# A minibinder against RNA polymerase subunit sigma-24

The starting design is a 63-residue, four-helix minibinder lying against RNA polymerase subunit sigma-24 from Bacteroidota.

Target sequence: MFLKRKSFPKMTDDELIAHYKLHQDKECVGELYKRYTGFTYAICLKYHKNSDKAREAALEIFEELIDKLLQHDIKNFKSWLHTVARNHCLLSFRSKKHEEQFIDNYKKYQNDFMEQDKVLYPDYVTKEENYKELELCINQLKDEQKNCIVLFYLQNKSYVEVAEITGYSMKEVKSFLQNGKRNLKILMSKDDE

Starting binder: SLQKLLDIVKETGSEEAAEYFIAFHQIFSYMEKGEEEEANQVVKKIKNPELKRQLQVAMIFTD

This is the structural model for those sequences.
């Protein structure tokens, strides 16, 4: 009997980081990149307001992780990565002229910024076991929104194909998709308490 | 740089991570331009079912 090959996609963030600290296996950083590049990009986009600059910053942040993961005791990777990404983006404004604007903007948007990050990239994007909850939430949508979401996003149909299958107009398809996405975000962020 | 990070992903020997890296950046580039149907075509071509599902979810929750 041979040892089962370790699957990095099934490891927790903490397990990946612990493995990287011991073995310096860069595959662990690759897996963390896969999980969090969208999250990191969204943070960078809020600061840079430019897609090309935000992509460059996200890549630079993940390149920094090769060393930073070895240097820090990380208790919550997502929260720590959020801090790393924010600091990286804000250091790009590190001139005398930008320092005052940085302090004012940071203080003004601190609470709103954290709420926007949660809405854009909920934890279930990075956690496989939450896909069943997504399916349940899709089934709570009105039939028109559910049909369009399933056909377009889960079956990868074109707008024209969705319109042909449903009998909706192209304008209706786009409206149902937009409203369906909004309703899913609300359903998935619902607190049972 | 992009090439440097892609080299790191390839050094892992993980074709899944490299495939995700390429697809995610293509999808986000399209989504930023309002070209959601083009982004959907990138997802459609993904053969790995776990990766495809992750990208489908990312598209649902990306504006």
């Amino acid at each position: 009997m041979f040892l089962k090959r370790k699957s990095f996609p099934k490891m927790t963030d903490d397990e990946l980081i612990a493995h990287y600290k011991l073995h310096q296996d860069k595959e662990c950083v690759g897996e963390l990149y896969k999980r969090y590049t969208g999250f990191t990009y969204a943070i960078c986009l809020k600061y840079h307001k430019n897609s090309d600059k935000a992509r460059e910053a996200a890549l630079e942040i993940f390149e920094e992780l090769i060393d930073k993961l070895l240097q820090h005791d990380i208790k919550n990777f997502k929260s720590w990565l959020h801090t790393v990404a924010r600091n990286h983006c804000l250091l790009s404004f590190r001139s005398k002229k930008h320092e005052e604007q940085f302090i004012d903007n940071y203080k003004k948007y601190q609470n709103d910024f954290m709420e926007q990050d949660k809405v854009l990239y909920p934890d279930y994007v990075t956690k496989e076991e939450n896909y069943k909850e997504l399916e349940l939430c899709i089934n709570q949508l009105k039939d028109e929104q559910k049909n369009c979401i399933v056909l377009f996003y889960l079956q990868n149909k074109s707008y024209v194909e969705v319109a042909e299958i449903t009998g909706y107009s192209m304008k209706e398809v786009k409206s149902f998709l937009q409203n369906g996405k909004r309703n899913l975000k609300i359903l998935m962020s619902k607190d049972d308490e | 740089s992009l090439q440097k990070l892609l080299d790191i992903v390839k050094e892992t020997g993980s074709e899944e991570a490299a495939e995700y890296f390429i697809a995610f950046h293509q999808i986000f580039s399209y989504m930023e331009k309002g070209e959601e149907e083009e982004a959907n075509q990138v997802v459609k071509k993904i053969k790995n079912p776990e990766l495809k599902r992750q990208l489908q979810v990312a598209m649902i929750f990306t504006d």

Binder helices 1 and 2 cover the target's Tyr33, Tyr41 and Leu59. Helix 3 hydrogen-bonds around the target's Asn156 loop, while helix 4 rests on nonpolar side chains including Tyr124 and Leu134. All structures and binding effects here are computed, and none has been tested experimentally.

Each mutant is built from, and compared with, the best design so far. Substitutions are in the binder, and the partners they contact belong to the target.

## Helices 2 and 3

The first mutant changes serine 14 to alanine, phenylalanine 24 to threonine and phenylalanine 28 to leucine. Ser14 has no steady partner, Phe24 covers Thr37 and Gly38, and Phe28 meets Tyr41. Predicted affinity is essentially unchanged, and the starting design stays. In a shifted pose, Ala14 grazes Tyr33, Thr24 lacks stable contacts and Leu28 finds Leu120, suggesting that neither ring is indispensable.

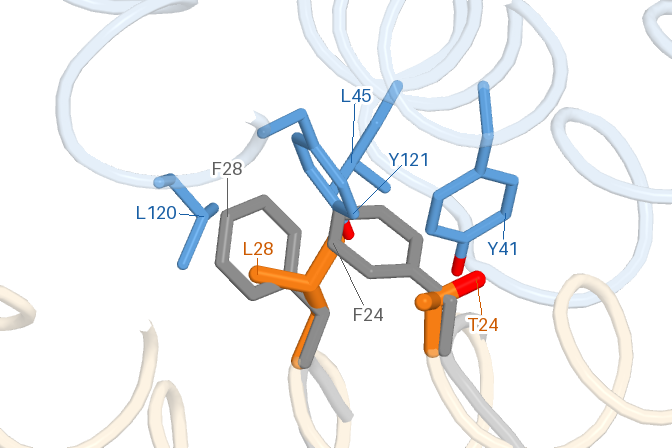
Phenylalanine 28 to leucine and phenylalanine 24 to threonine near target Tyr41 and Leu120, with old side chains gray, new ones orange and target residues blue. Dashes in these pictures mark polar contacts in a single prediction; only those that persist from model to model count as bonds in the text.

Next come serine 14 to tyrosine, glutamate 36 to leucine and glutamate 37 to phenylalanine. Glu36 hydrogen-bonds to Tyr153 and forms a salt bridge with Lys181, while Glu37 bonds to the Tyr159 backbone. The mutant is predicted to bind much more weakly. The binder moves, Tyr14 finds no partner, and Leu36 and Phe37 merely touch Phe152 and Ser158, respectively. Losing the carboxylates' bonds probably contributes.

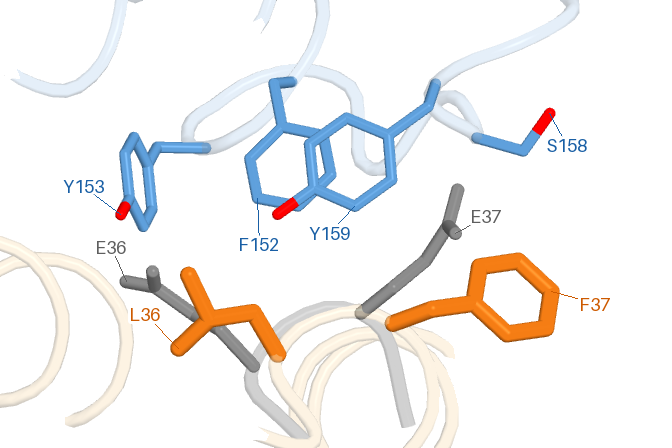
Glutamate 36 to leucine and glutamate 37 to phenylalanine beside target Phe152, Tyr153, Ser158 and Tyr159.

Serine 29 to leucine and valine 43 to threonine replace residues that graze Arg55 and Asn156, respectively, while aspartate 63 to asparagine alters the salt-bridge partner of Lys185. Predicted affinity is lower. Leu29 packs against Ser51 and Arg55, and Thr43 bonds to Asn156, but the binder's Gln56 loses its own bond there. That loss and the vanished salt bridge may outweigh the gains.

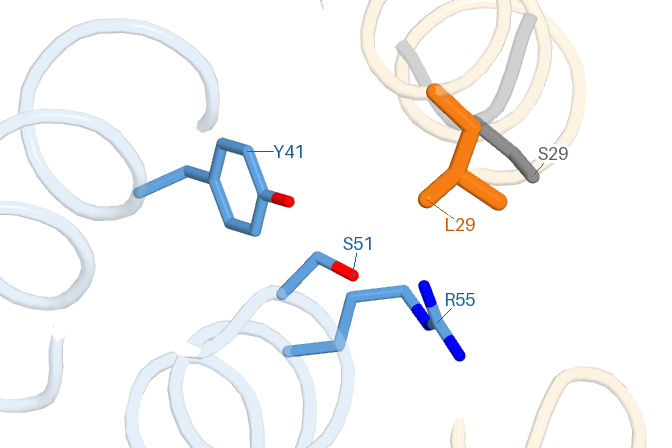
Serine 29 to leucine near target Tyr41, Ser51 and Arg55.

Within helix 2, one mutant combines alanine 17 to arginine, tyrosine 20 to phenylalanine and phenylalanine 24 to tyrosine. The original residues line Gly30, Lys34, Thr37 and Gly38. Modeled binding weakens. The pose shifts, leaving the new side chains with glancing contacts at most and pulling the binder's Phe21 off Tyr33 and Leu59. Arginine may be too bulky for the space alanine occupied.

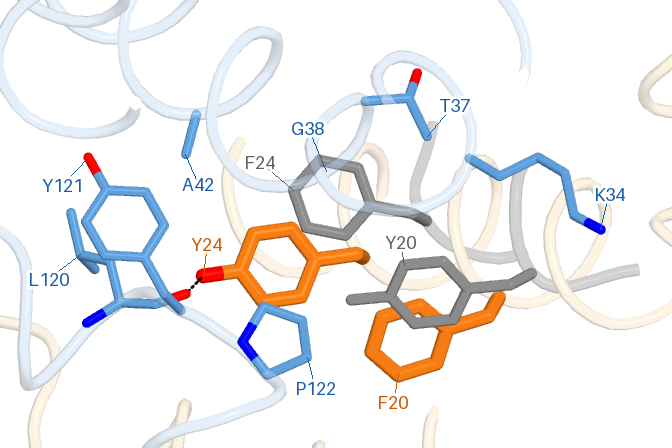
Phenylalanine 24 to tyrosine and tyrosine 20 to phenylalanine near target Lys34, Thr37, Leu120 and Tyr121.

## The target's Asn156 loop and binder helix 4

Glutamate 16 to phenylalanine, at the fringe near Lys34, accompanies phenylalanine 28 to tyrosine, against Tyr41, and glutamine 56 to aspartate. Gln56 hydrogen-bonds to Asn156 and the Leu154 backbone. This combination is predicted to bind more weakly. Neither new ring settles on the target in the altered pose, and Asp56 touches Tyr131 and Leu154 without bonding. Aspartate is shorter than glutamine and cannot donate hydrogen bonds, a plausible handicap here.

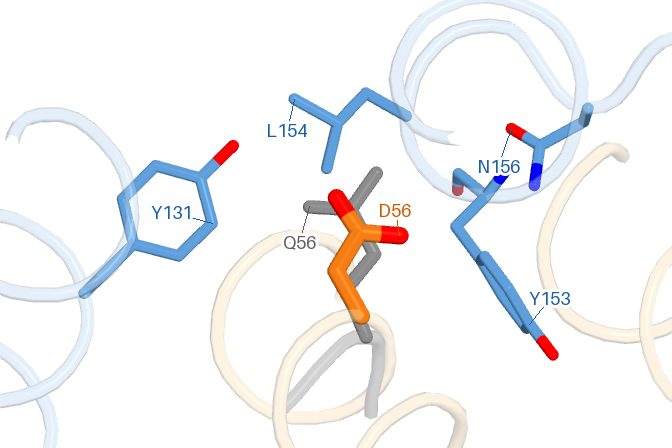
Glutamine 56 to aspartate beside target Tyr131, Leu154 and Asn156.

Phenylalanine 28 to tyrosine returns with asparagine 40 to tyrosine and glutamine 56 to glutamate. Asn40 bonds to Asn156 and the backbones of Phe152 and Lys157. Predicted affinity is far lower, and the model cannot place the binder reliably. New contacts are therefore unknown, although removing both amides plausibly dismantles the network around this loop.

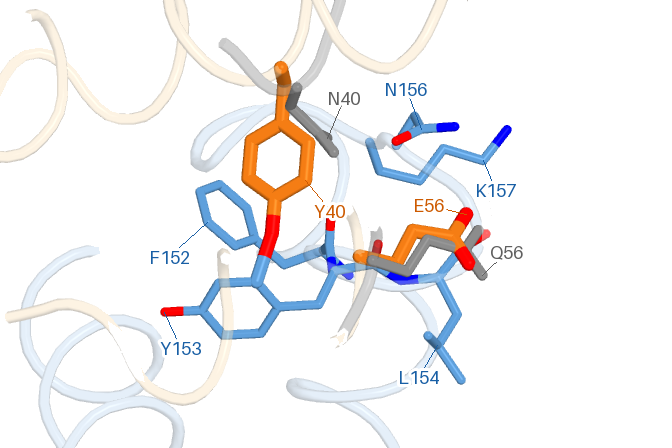
Asparagine 40 to tyrosine and glutamine 56 to glutamate near target Phe152, Leu154, Asn156 and Lys157.

Another mutant pairs phenylalanine 24 to tyrosine and aspartate 63 to glutamate with valine 57 to lysine. Val57 nestles among Tyr124, Val125, Tyr131 and Leu134. Predicted affinity falls steeply. Tyr24 still covers Thr37 and Gly38, and Glu63 still pairs with Lys185, but Lys57 contacts only Asn130 and Leu134. A long, charged side chain in this nonpolar patch is the likeliest cause.

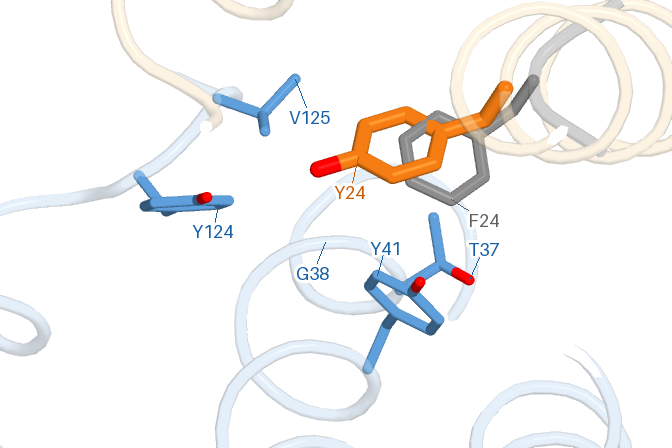
Phenylalanine 24 to tyrosine near target Thr37, Gly38 and Tyr41.

Leucine 5 to glycine, methionine 31 to lysine and isoleucine 60 to lysine change residues that respectively contact Leu59, brush Lys181 and rest on Tyr153. The mutant is expected to bind far more weakly, and no dependable pose emerges. Glycine could destabilize helix 1, while the lysines trade nonpolar packing for positive charge near the target's Lys181.

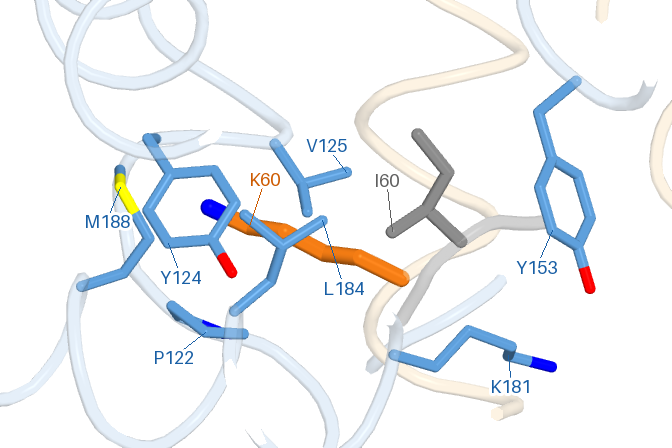
Isoleucine 60 to lysine, overlaid on the earlier pose, near target Tyr153, Lys181 and Leu184.

## The two flanks of the interface

Threonine 12 to phenylalanine comes with tyrosine 20 to glutamine and phenylalanine 21 to tyrosine. Thr12 skims Lys26 and Glu27, Tyr20 covers Lys34 and Thr37, and Phe21 meets Tyr33 and Leu59. Predicted affinity holds about level, so nothing is carried forward. Phe12 spreads over Val29, Gly30, Tyr33, Phe62 and Ile66, but Gln20 keeps only Lys34 and Tyr21 only Tyr33. Gains and losses may cancel.

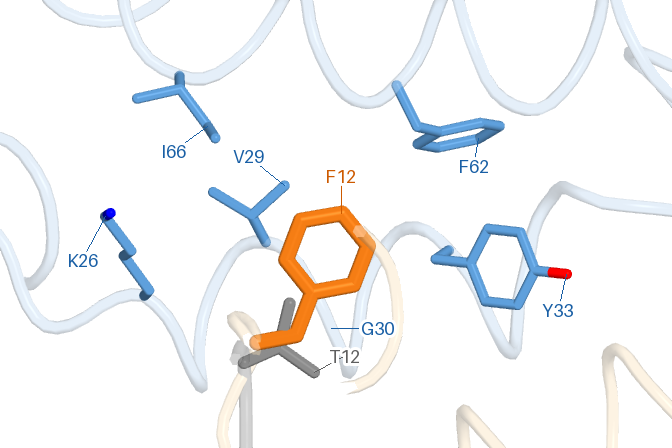
Threonine 12 to phenylalanine beside target Val29, Tyr33, Phe62 and Ile66.

Phenylalanine 24 to serine, glutamate 36 to isoleucine and lysine 52 to serine revisit the contacts with Thr37 and Lys181 and alter a residue that grazes Asn156. Predicted affinity is lower. Neither serine holds a contact, and Ile36 packs against Phe152 and Tyr153 without glutamate's hydrogen bond or salt bridge. Both mutants with a nonpolar residue 36 thus hint that the charge matters.

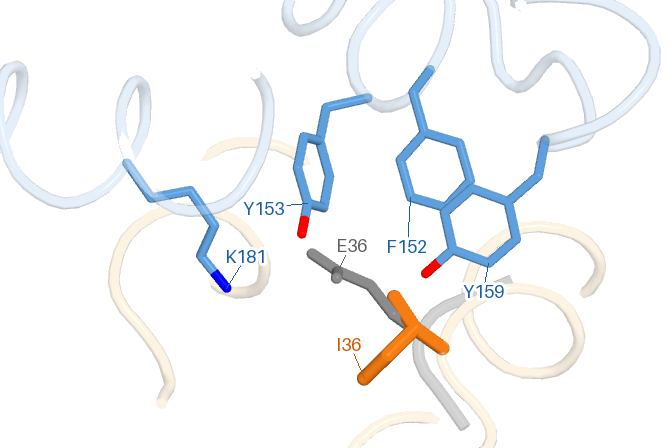
Glutamate 36 to isoleucine among target Phe152, Tyr153, Tyr159 and Lys181.

Isoleucine 8 to aspartate, at a position without steady contacts, joins glutamine 56 to lysine, beside Asn156, and phenylalanine 61 to leucine. Phe61 sits among Tyr124, Leu134, Leu184, Lys185 and Met188. The mutant is predicted to bind much more weakly. As the pose shifts, Asp8 remains unpartnered, Lys56 bonds to Leu154 but not Asn156, and Leu61 retains only Lys185 and Met188. Leucine probably underfills this pocket.

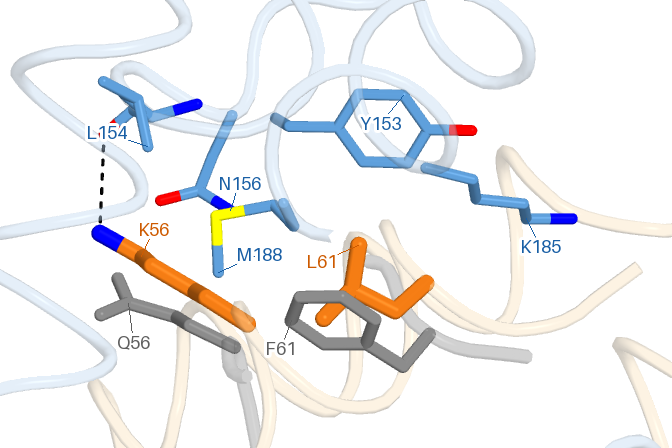
Phenylalanine 61 to leucine and glutamine 56 to lysine near target Leu154, Asn156, Lys185 and Met188.

The next mutant combines phenylalanine 24 to leucine, valine 57 to threonine and alanine 58 to valine. Phe24 lies over Thr37 and Gly38, Val57 occupies the Tyr124 patch, and Ala58 has no steady partner. Predicted affinity is higher, making this the best design so far. Leu24 and the binder's Phe21 both reach Tyr41, while Thr57 keeps Leu134 and Val58 brushes Tyr124. Helix 2 may seat better, but the contacts do not clearly explain the gain.

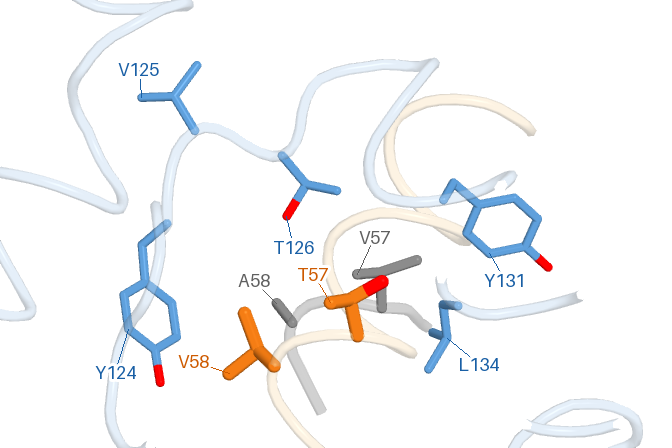
Valine 57 to threonine and alanine 58 to valine near target Tyr124, Val125 and Leu134.

## Helix 1 and its neighbors

On this background come lysine 4 to arginine, glutamate 16 to tryptophan and histidine 25 to methionine. Here Lys4 pairs with Glu60, Glu16 pairs with Lys34, and His25 hydrogen-bonds to Asp52. Modeled affinity drops. Arg4 bridges both Glu56 and Glu60, but Trp16 only packs against Lys34, and Met25 against Tyr41 and Arg55. The lost polar pairings may cost more than arginine adds.

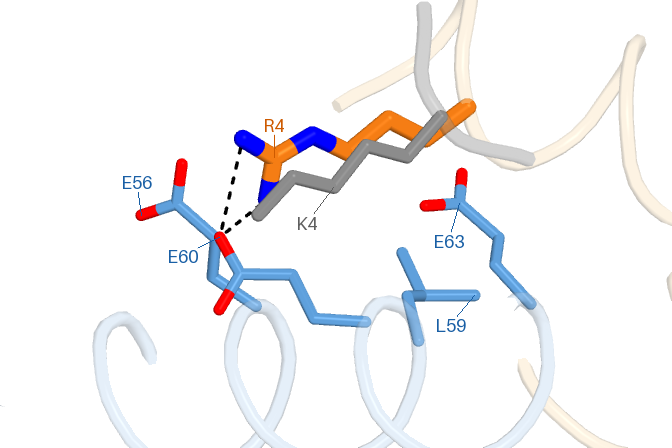
Lysine 4 to arginine near target Glu56, Leu59, Glu60 and Glu63.

Isoleucine 8 to phenylalanine is combined with valine 9 to glycine and valine 43 to serine. Ile8 now touches Tyr33 and Glu63, Val9 has no steady partner, and Val43 grazes Asn156. The mutant is predicted to bind more tightly, and all three substitutions are kept. Phe8 extends its reach to Leu59, Phe62 and Ile66, Gly9 brushes Tyr33, and Ser43 bonds to Asn156. Fuller nonpolar packing is a likely contributor. The new bond may help, though threonine made one too in a mutant with lower predicted affinity.

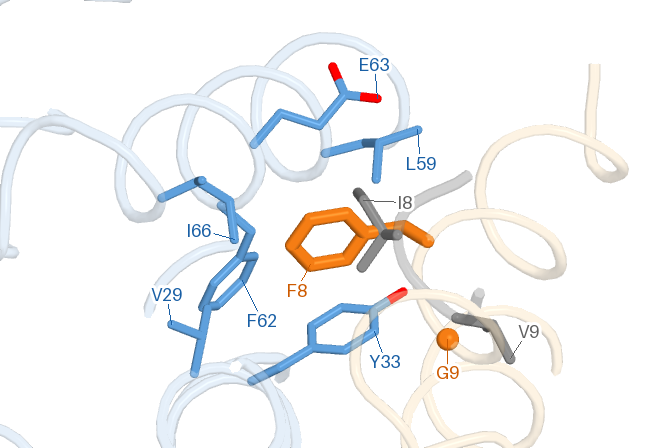
Isoleucine 8 to phenylalanine and valine 9 to glycine beside target Tyr33, Leu59, Phe62 and Ile66.

Alanine 17 to proline, phenylalanine 21 to tyrosine and asparagine 40 to leucine follow. Ala17 meets Tyr33 and Lys34, Phe21 is enclosed by residues including Tyr33, Tyr41 and Leu59, and Asn40 bonds to the Phe152 backbone. Predicted affinity is much lower. The binder shifts, Pro17 keeps only Lys34, Tyr21 disengages, and Leu40 packs without hydrogen bonding. Proline may distort helix 2, and the lost amide may add to the cost. Tyr21 was tolerated in an earlier combination, so its role is uncertain.

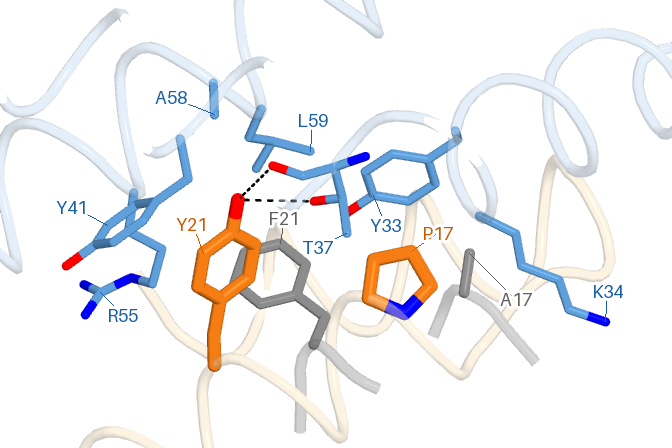
Phenylalanine 21 to tyrosine and alanine 17 to proline near target Tyr33, Lys34, Tyr41 and Leu59.

## The complete interface

The best design overall carries Phe8, Gly9, Leu24, Ser43, Thr57 and Val58. It has a confidently modeled interface and is predicted to bind much more tightly than the starting design.

Final binder: SLQKLLDFGKETGSEEAAEYFIALHQIFSYMEKGEEEEANQVSKKIKNPELKRQLQTVMIFTD

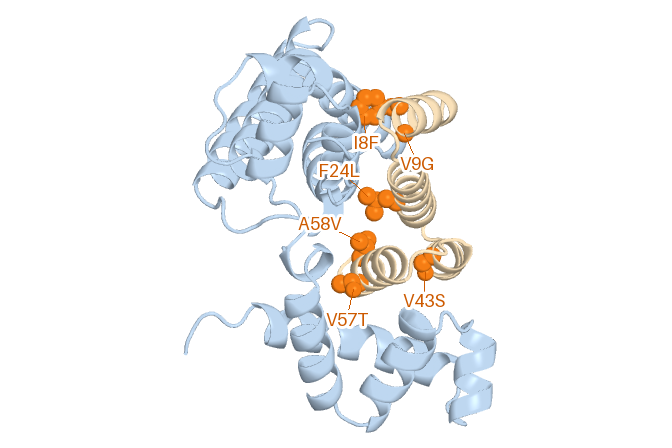
The final complex, with the target pale blue, the binder pale orange and side chains that differ from the start as orange spheres.

Because substitutions came in groups, individual preferences remain inferences. The predictions favor phenylalanines at binder positions 8 and 21, covering the target's Tyr33 and Leu59, and at 61, filling the pocket by its Leu184 and Met188. Leucine suits binder position 24, a small uncharged residue suits 57, and nonpolar side chains suit 5 and 60.

Between these patches, the predictions favor polar partners: binder Glu36 for the target's Lys181, Glu37 for its Tyr159 backbone, and Asn40, Gln56 and perhaps Ser43 around its Asn156 loop. They disfavor replacing those bonds with nonpolar bulk, putting lysine into the nonpolar patches, and placing arginine or proline at binder position 17.